# Substitutions in a minibinder against Bacillaceae pyruvate kinase

The target is pyruvate kinase from Bacillaceae, possibly a single domain of it.

Target sequence: MEIQSPAAKPLQIKEGKGLNLPDSLLSLNLPALTEKDLADIPFIVNHADILGISFVHSPLDLIKLRQELEILGRTDIGVIAKIETKDACHNLARIILEGLHFKRFGIMLARGDLAVEVGLENLAYVQDEVLTICQAAYTPVIWATGVLEKLTKKGIPTRAEMTDAAYGTRANCIMLNKGKFVLDALKMLVKLVNTGEADPLRQKKLIDLTAQFGIFNKNSSRLD

Starting binder: MRRRRRRRSRHFVIPGKALFEAPKPVIAIDGFDLAELREDLREDRRRREAGEIDDGIDPEELIRSGKIVPNVDDIDDDREEIIEMREWLDA

Modelled complex:
């Protein structure tokens, strides 16, 4: 309905002018990979095992990347799509489906930019939904932006960021930023990961209750 | 160097495959300076060998085993650092 052929009107995407054409079928007016990005890819594939790509809005961004990797004979490199816009969230399932064409594919929750895009009041719900979808799709997730930020910068964490970091252990990777106390933050994350697995009662009891929840849901007798 | 901060998201590289293979979360360090990281690791090792730290966590061993991965977020200005990081990890 809304397809009023915006391309017929010279919808000039001003450099840096965040003009956003709400065409969710994503007729790309801007390349997801610039000429410079394309020039960088040969260096990347020779020196890294994983490439993270920014500004993924739709599957088209991944299709272009895969074509370039095919030319280089390096489709074996791991690819991480950064999820940092509303469009990426709306297209998440399609992005994941396109990602299956890569031998190794995952996503990164870039929560700084994502918070701006979806609103800070919605961030917690969006990040939980992305985690849930990716877990169901067996898609690795990098938990990123602001993890243990006060600890890394000032040496003392807040309770809120400890809770955030612990929640992030559900992801496949937790990303810290650099800072004076980055080794302290790294050690704290190691402890958080190990505590979750070193306490089988906490882990297995929760898992057992989840299985018993299924029994409770299937059993029409009244819950106790 | 500080004027080099671009406001847009950047491509990044990780020199390890553990993200896709490990049953436990890996830890990534974004935007690190390799010289600073190596200095911090050397001091941590010195203190550990001197008995000043006994937490059972050796960050250099974790990095070399792929449990902790360094990440570089600006390919343009960090090409040499990416190469050095790769060589350091491979050594």
């Amino acid at each position: 309905m809304e397809i009023q052929s915006p391309a017929a009107k010279p919808l000039q995407i001003k450099e840096g002018k965040g003009l956003n054409l709400p065409d969710s079928l994503l007729s790309l007016n801007l390349p997801a990979l610039t000429e410079k990005d394309l020039a960088d890819i040969p260096f990347i594939v020779n020196h890294a095992d994983i490439l993270g790509i920014s500004f993924v809005h739709s599957p088209l961004d991944l299709i272009k990347l895969r074509q370039e990797l095919e030319i280089l004979g390096r489709t074996d490199i791991g690819v991480i799509a950064k999820i940092e816009t509303k469009d990426a969230c709306h297209n998440l399932a399609r992005i994941i489906l396109e990602g299956l064409h890569f031998k190794r594919f995952g996503i990164m929750l870039a929560r700084g930019d994502l918070a701006v895009e979806v609103g800070l009041e919605n961030l917690a719900y969006v990040q939980d939904e992305v985690l849930t979808i990716c877990q169901a799709a067996y898609t690795p997730v990098i938990w990123a932006t602001g993890v243990l930020e006060k600890l890394t910068k000032k040496g003392i964490p807040t309770r809120a960021e400890m809770t955030d970091a612990a929640y992030g252990t559900r992801a496949n990777c937790i990303m810290l930023n650099k800072g004076k106390f980055v080794l302290d933050a790294l050690k704290m994350l190691v402890k958080l990961v190990n505590t979750g697995e070193a306490d089988p009662l906490r882990q297995k009891k929760l898992i057992d209750l989840t299985a018993q929840f299924g029994i409770f849901n299937k059993n029409s007798s009244r819950l106790d | 160097m500080r004027r080099r901060r671009r406001r847009r998201s950047r491509h990044f590289v990780i020199p390890g495959k553990a993200l896709f293979e490990a049953p436990k979360p890996v830890i990534a360090i974004d935007g690190f300076d390799l010289a600073e990281l190596r200095e911090d690791l050397r001091e941590d090792r010195r203190r550990r060998e001197a008995g000043e730290i006994d937490d059972g966590i050796d960050p250099e061993e974790l990095i070399r085993s792929g449990k902790i991965v360094p990440n570089v977020d600006d390919i343009d200005d960090d090409r040499e650092e990416i190469i050095e990081m790769r060589e350091w990890l491979d050594a």

Every structure and outcome here is a computed prediction, with no affinity measurements behind it.

## 1. R8A/R10K

Both substitutions sit in a binder loop, where Arg8 has no stable target contact and Arg10 hydrogen-bonds through its backbone to target Ser54.

The variant shows unchanged predicted binding. Ala8 and Lys10 only graze the target, and the Ser54 bond disappears, suggesting that little depends on it here. The starting design remains the incumbent.

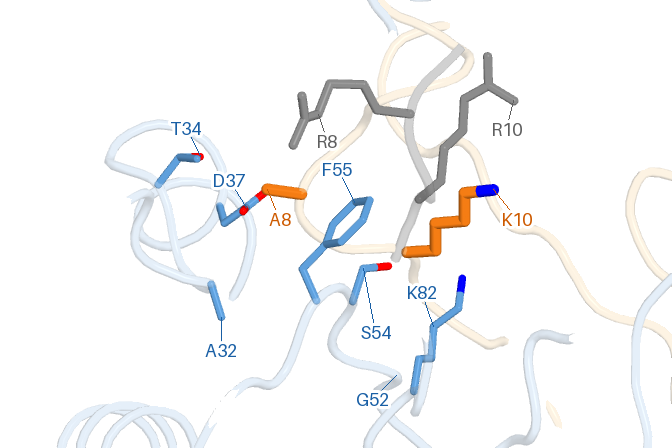
R8A/R10K near target Asp37, Ser54 and Phe55, with old side chains gray, new ones orange and target residues blue. Only one of the repeated predictions is pictured each time, with dashes for its possible hydrogen bonds; the text follows the consensus of the predictions, so the two can differ.

## 2. R10H/V26L

This candidate replaces binder Arg10 along with Val26, which lies against target Cys173 and pairs its strand-2 backbone with Asn172 and Ile174.

The binder is a comparable predicted hit, so the incumbent stays. His10 hydrogen-bonds to target Asp37, while neighboring His11 stops resting against that residue, perhaps an even trade. Leu26 keeps valine's contacts, as backbone pairing needs no particular side chain.

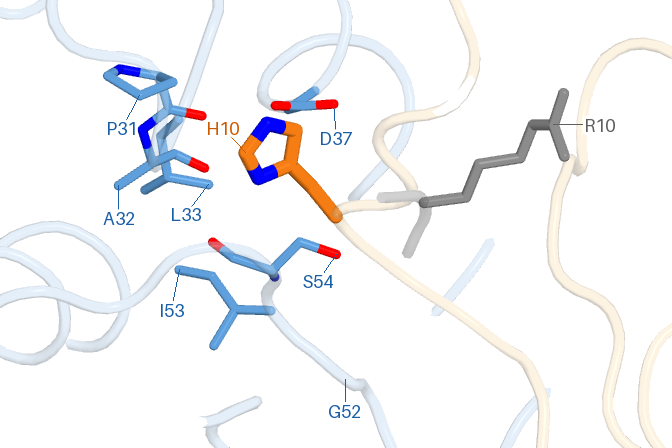
R10H near target Asp37 and Ser54, with the old binder superimposed on the new pose.

## 3. F20D/I27W

Binder Phe20, in a loop, nestles among target Ile50, Gly78, Ile80, Arg104, Phe105 and Pro140. Ile27, on strand 2, meets target Leu176, Leu189 and Val190.

The predicted result is a loss relative to the incumbent, and the pair is dropped. Asp20 merely brushes Arg104, Trp27 trades Leu176 for Leu186 and Val193, and the pose shifts. A small charged group is a poor replacement for a ring in a mostly greasy pocket, though tryptophan's bulk could also be responsible.

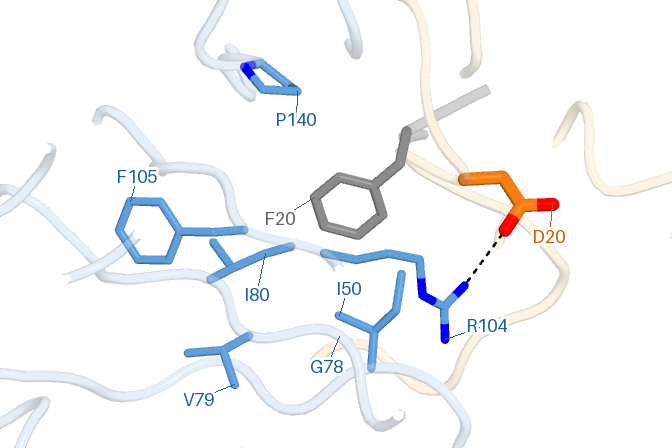
F20D beside target Ile50, Ile80, Arg104, Phe105 and Pro140.

## 4. P23K/N71L

Binder Pro23 is a loop residue with no lasting target contact. Asn71, on strand 3, rests against target Met175.

With P23K/N71L, the modelled interaction is reinforced, and this becomes the incumbent. Lys23 also stays clear of the target, and Leu71 only skims Met108 and Met175. Leucine may suit those nonpolar neighbors, but the contacts do not explain the gain.

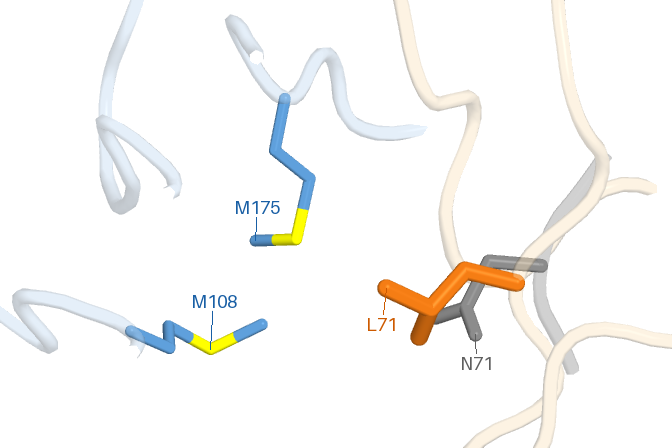
N71L next to target Met108 and Met175.

## 5. I57S/R79V

Binder Ile57, in a loop, covers target Lys187, Val190 and Lys191. Arg79, on helix 3, forms a salt bridge with target Asp40 and leans on Phe43.

Against the target, I57S/R79V makes for a worse predicted binder and is discarded. Ser57 loses hold of the target helix, while Val79 keeps Phe43 without the salt bridge. Serine is probably too short to cover that surface, although the two effects are not separated.

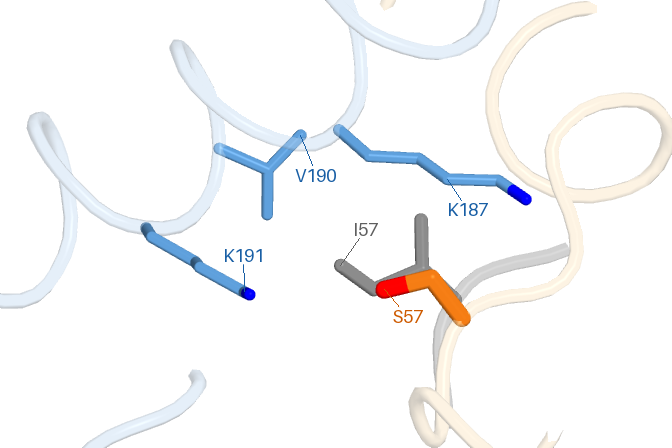
I57S opposite target Lys187, Val190 and Lys191.

## 6. A28L/L62K

Binder Ala28 sits against target Met175 and bonds its strand-2 backbone to Ile174 and Leu176. Leu62, on helix 2, just reaches target Val190.

The variant shows reduced predicted binding and is not kept. Leu28 retains alanine's contacts and adds Ile142 and Cys173, while Lys62 still only grazes Val190. Elsewhere, binder Ile29 and Ile75 lose contacts. Crowding at 28 or a charge beside nonpolar Val190 could be the cause.

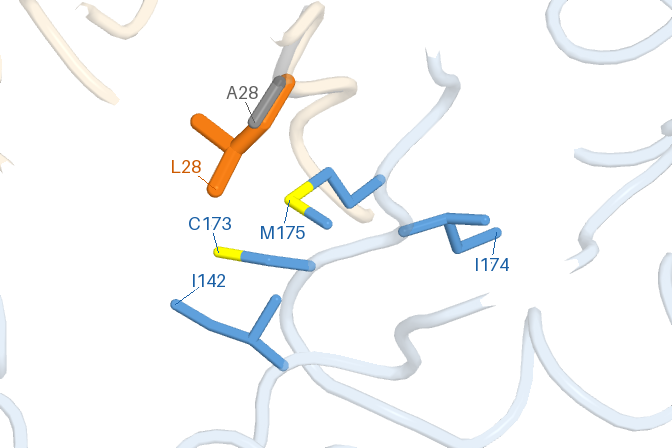
A28L among target Ile142, Cys173, Ile174 and Met175.

## 7. H11L/R79Q

Binder His11, on strand 1, lies against target Asp37. It is replaced together with Arg79, the partner of target Asp40 and Phe43.

This binder is a weaker predicted hit, so the incumbent stands. Leu11 extends to target Leu33, Ile44 and Ile53, which looks chemically favorable. Gln79 keeps Phe43 but gives up the salt bridge. That might cost something, but the contacts offer no firm explanation.

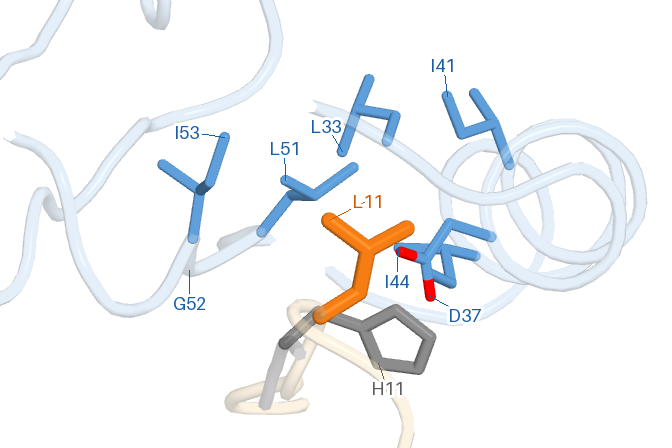
H11L near target Leu33, Asp37, Ile44 and Ile53.

## 8. D30T/P59L

Binder Asp30, on strand 2, touches target Met175, hydrogen-bonds to Asn177 and pairs its backbone with Leu176 and Lys178. Pro59, on helix 2, meets target Leu183 and Lys187.

Here the predicted result is a gain, giving a new incumbent. Thr30 keeps the backbone pairing and sits against Met175 and Asn177, and Leu59 keeps proline's partners. Binder Leu62 and Leu71 settle onto target Val190 and Met175, respectively, though some other contacts fade. Threonine favors strands and leucine favors helices, so either may steady the binding surface.

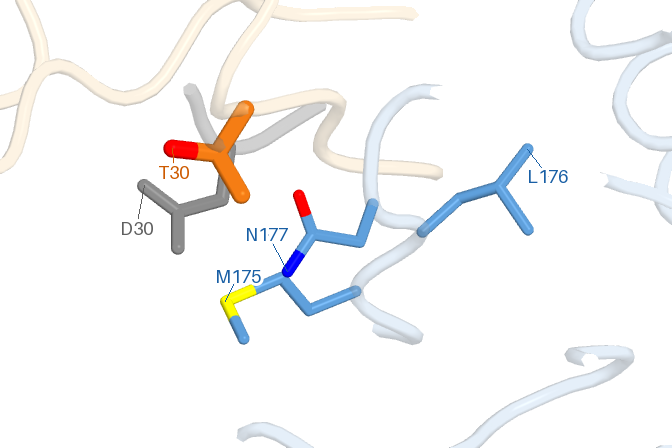
D30T alongside target Met175, Leu176 and Asn177.

## 9. H11F/P15L

In the incumbent, binder His11 hydrogen-bonds to target Asp37 and the backbones of Ala32 and Ser54, and touches Ile53. Pro15, also on strand 1, skims target His47, Ala48 and Asp49.

With H11F/P15L, the computed interaction is reinforced, and both are carried forward. Phe11 stays by Asp37 and lodges among target Leu33, Ile41, Ile44, Leu51, Ile53 and Leu65, while binder Arg10 picks up bonds to Ala32 and Asp37. Filling this hydrophobic pocket plausibly helps. Leu15 hardly reaches the target, but removing a proline from a strand may contribute too.

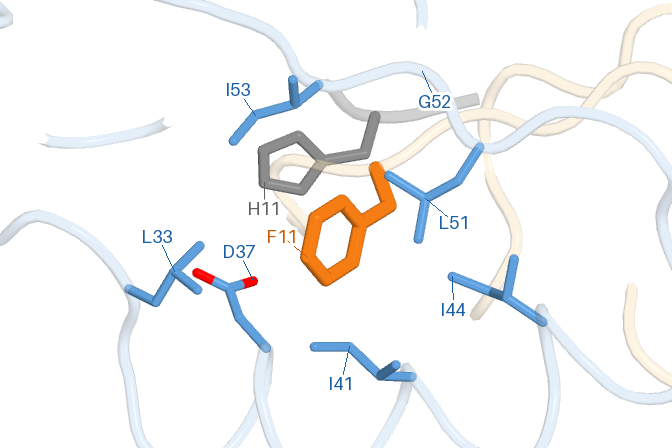
H11F amid target Leu33, Ile41, Ile44, Leu51 and Ile53.

## 10. R10I/E21K

Binder Arg10 now hydrogen-bonds to target Ala32, Asp37, Ser54 and Phe55 and forms a salt bridge with Asp61. Glu21, in a loop, forms another with target Arg104.

R10I/E21K makes for an unchanged predicted binder and is not adopted. Both salt bridges vanish and Lys21 has no stable partner, but Ile10 keeps backbone bonding to Ser54 and lies against Asp37, Ile53 and Phe55. These charge pairs appear dispensable, perhaps because water competes for them.

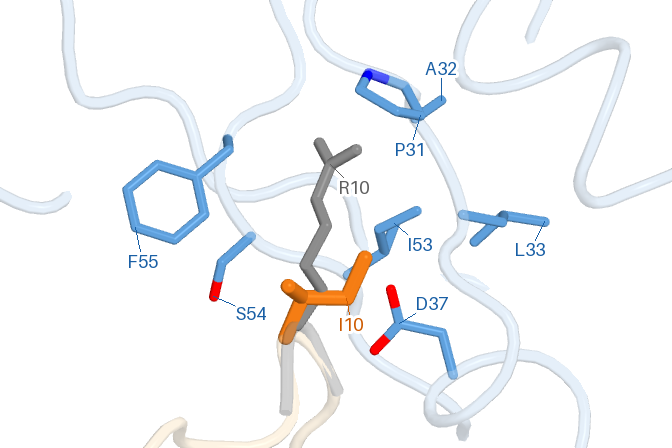
R10I near target Asp37, Ile53, Ser54 and Phe55.

## 11. L19M/I57Q

Binder Leu19, in a loop, touches target Ile50, Ile80, Pro140 and Ile142, while Ile57 spans target Lys187, Val190 and Lys191.

The variant shows unchanged predicted binding, leaving the incumbent in place. Met19 keeps leucine's partners and adds Cys173. Gln57 holds on to Lys187 and Val190, which serine could not, so reach may matter more here than strict hydrophobicity.

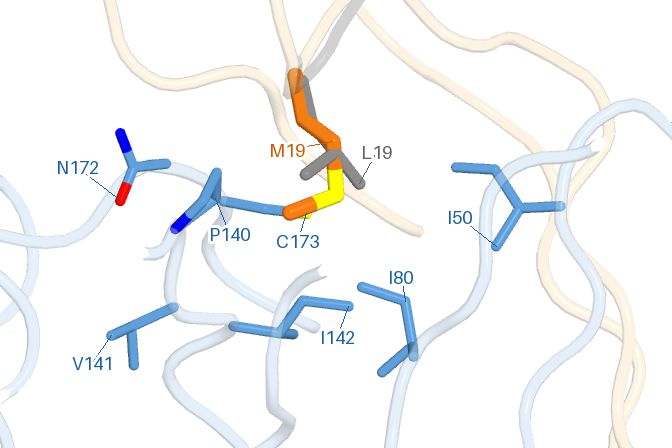
L19M among target Ile50, Ile80, Pro140, Ile142 and Cys173.

## 12. F11L/R79P

Binder Phe11 fills the pocket around target Ile44 and Ile53, and Arg79 still engages target Asp40 and Phe43.

This binder is a comparable predicted hit and is not taken forward. Leu11 touches a smaller part of the pocket, at Asp37, Ile44 and Ile53. Pro79 keeps Phe43 without the salt bridge. Neither the ring nor the bridge seems essential in this background, which cautions against blaming candidates 5 and 7 on that bridge alone.

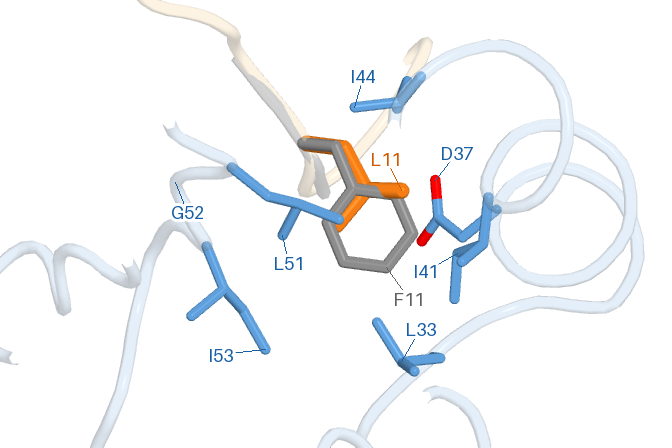
F11L beside target Leu33, Asp37, Ile44 and Ile53.

## 13. F32M/L41F

Binder Phe32, in a loop, brushes target Lys178. Leu41, on helix 1, is in faint contact with target Leu183.

The predicted result is parity with the incumbent, which stays. Met32 settles against Lys178, and Phe41 against Leu183 and Leu186. These added contacts may be too peripheral to matter.

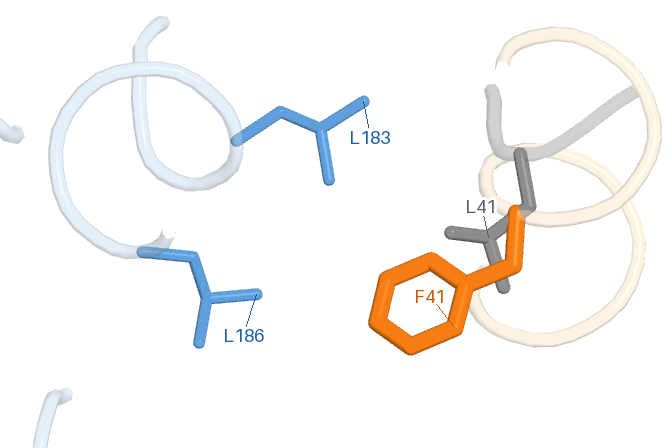
L41F next to target Leu183 and Leu186.

## 14. R10I/V26A

Binder Arg10, with its hydrogen bonds and salt bridge to target Asp61, is replaced along with Val26, whose backbone pairs with target Asn172 and Ile174.

The modelled interaction is undisturbed, and the incumbent is retained. Ile10 keeps backbone bonds to Asp37 and Ser54, while Ala26 preserves the pairing and touches Cys173. Both positions seem to work largely through their backbones.

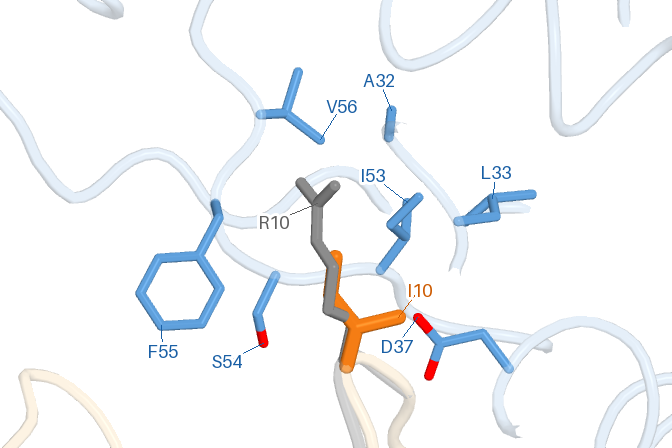
R10I beside target Asp37, Ile53, Ser54 and Phe55.

## 15. K23E/K24L

Binder Lys23 has no stable target contact. Its loop neighbor Lys24 lies against target Val193, hydrogen-bonds to Asn194 and forms a salt bridge with Glu197.

K23E/K24L makes for an unchanged predicted binder and is set aside. Glu23 grazes target Arg202, and Leu24 rests on Val193 and Glu197 without the polar bonds. Covering this patch may be enough, and a positive charge at 23 looks unnecessary.

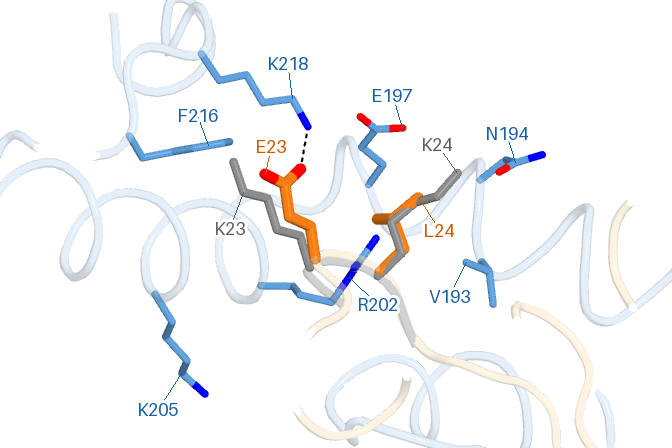
K23E/K24L near target Val193, Asn194, Glu197 and Arg202.

## The final design and what the target wants

The best design is candidate 9, carrying H11F, P15L, P23K, D30T, P59L and N71L. It is predicted to bind far better than the start, with a confidently modelled interface.

Final binder: MRRRRRRRSRFFVILGKALFEAKKPVIAITGFDLAELREDLREDRRRREAGEIDDGIDLEELIRSGKIVPLVDDIDDDREEIIEMREWLDA

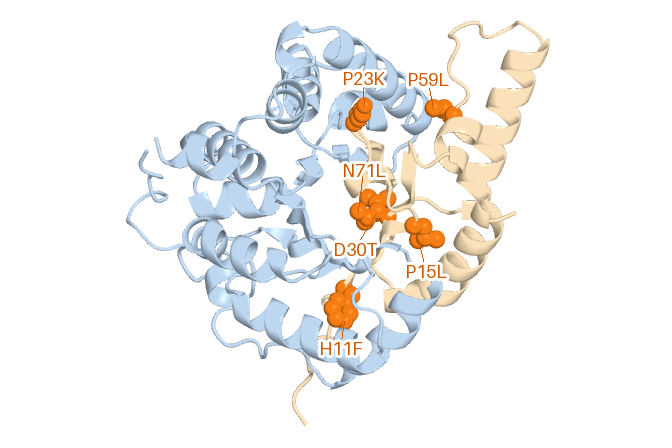
The final complex, with the target pale blue, the binder pale orange and side chains that differ from the start as orange spheres.

The predictions favor two binder strands paired with the target's backbone: Phe12 and Ile14 along target Asp49, Ile50 and Gly52, and Val26, Ala28 and Thr30 along target Asn172 to Lys178.

Around them, the favored binder side chains are mostly nonpolar. Position 11 suits phenylalanine, with leucine tolerated in the final background, and 19 takes leucine or methionine. Phe20 by target Ile80 and Phe105, Ile27 by Leu189 and Val190, and a small residue at 28 are best retained. Position 57 appears to need enough length to reach target Lys187 and Val190, and helix 3 covers target Phe43 throughout. Leucines at 15, 59 and 71, threonine at 30 and the loss of Pro23 all accompany gains, though each arrives in a pair and none earns sole credit.

Binder positions 10, 21, 23, 24 and 26 are permissive, and the salt bridges tested look replaceable. The predictions disfavor the combinations that put a charge at 20 with bulk at 27, bulk at 28 with a charge at 62, or serine at 57 with valine at 79. H11L/R79Q is also disfavored, for reasons the contacts leave unclear.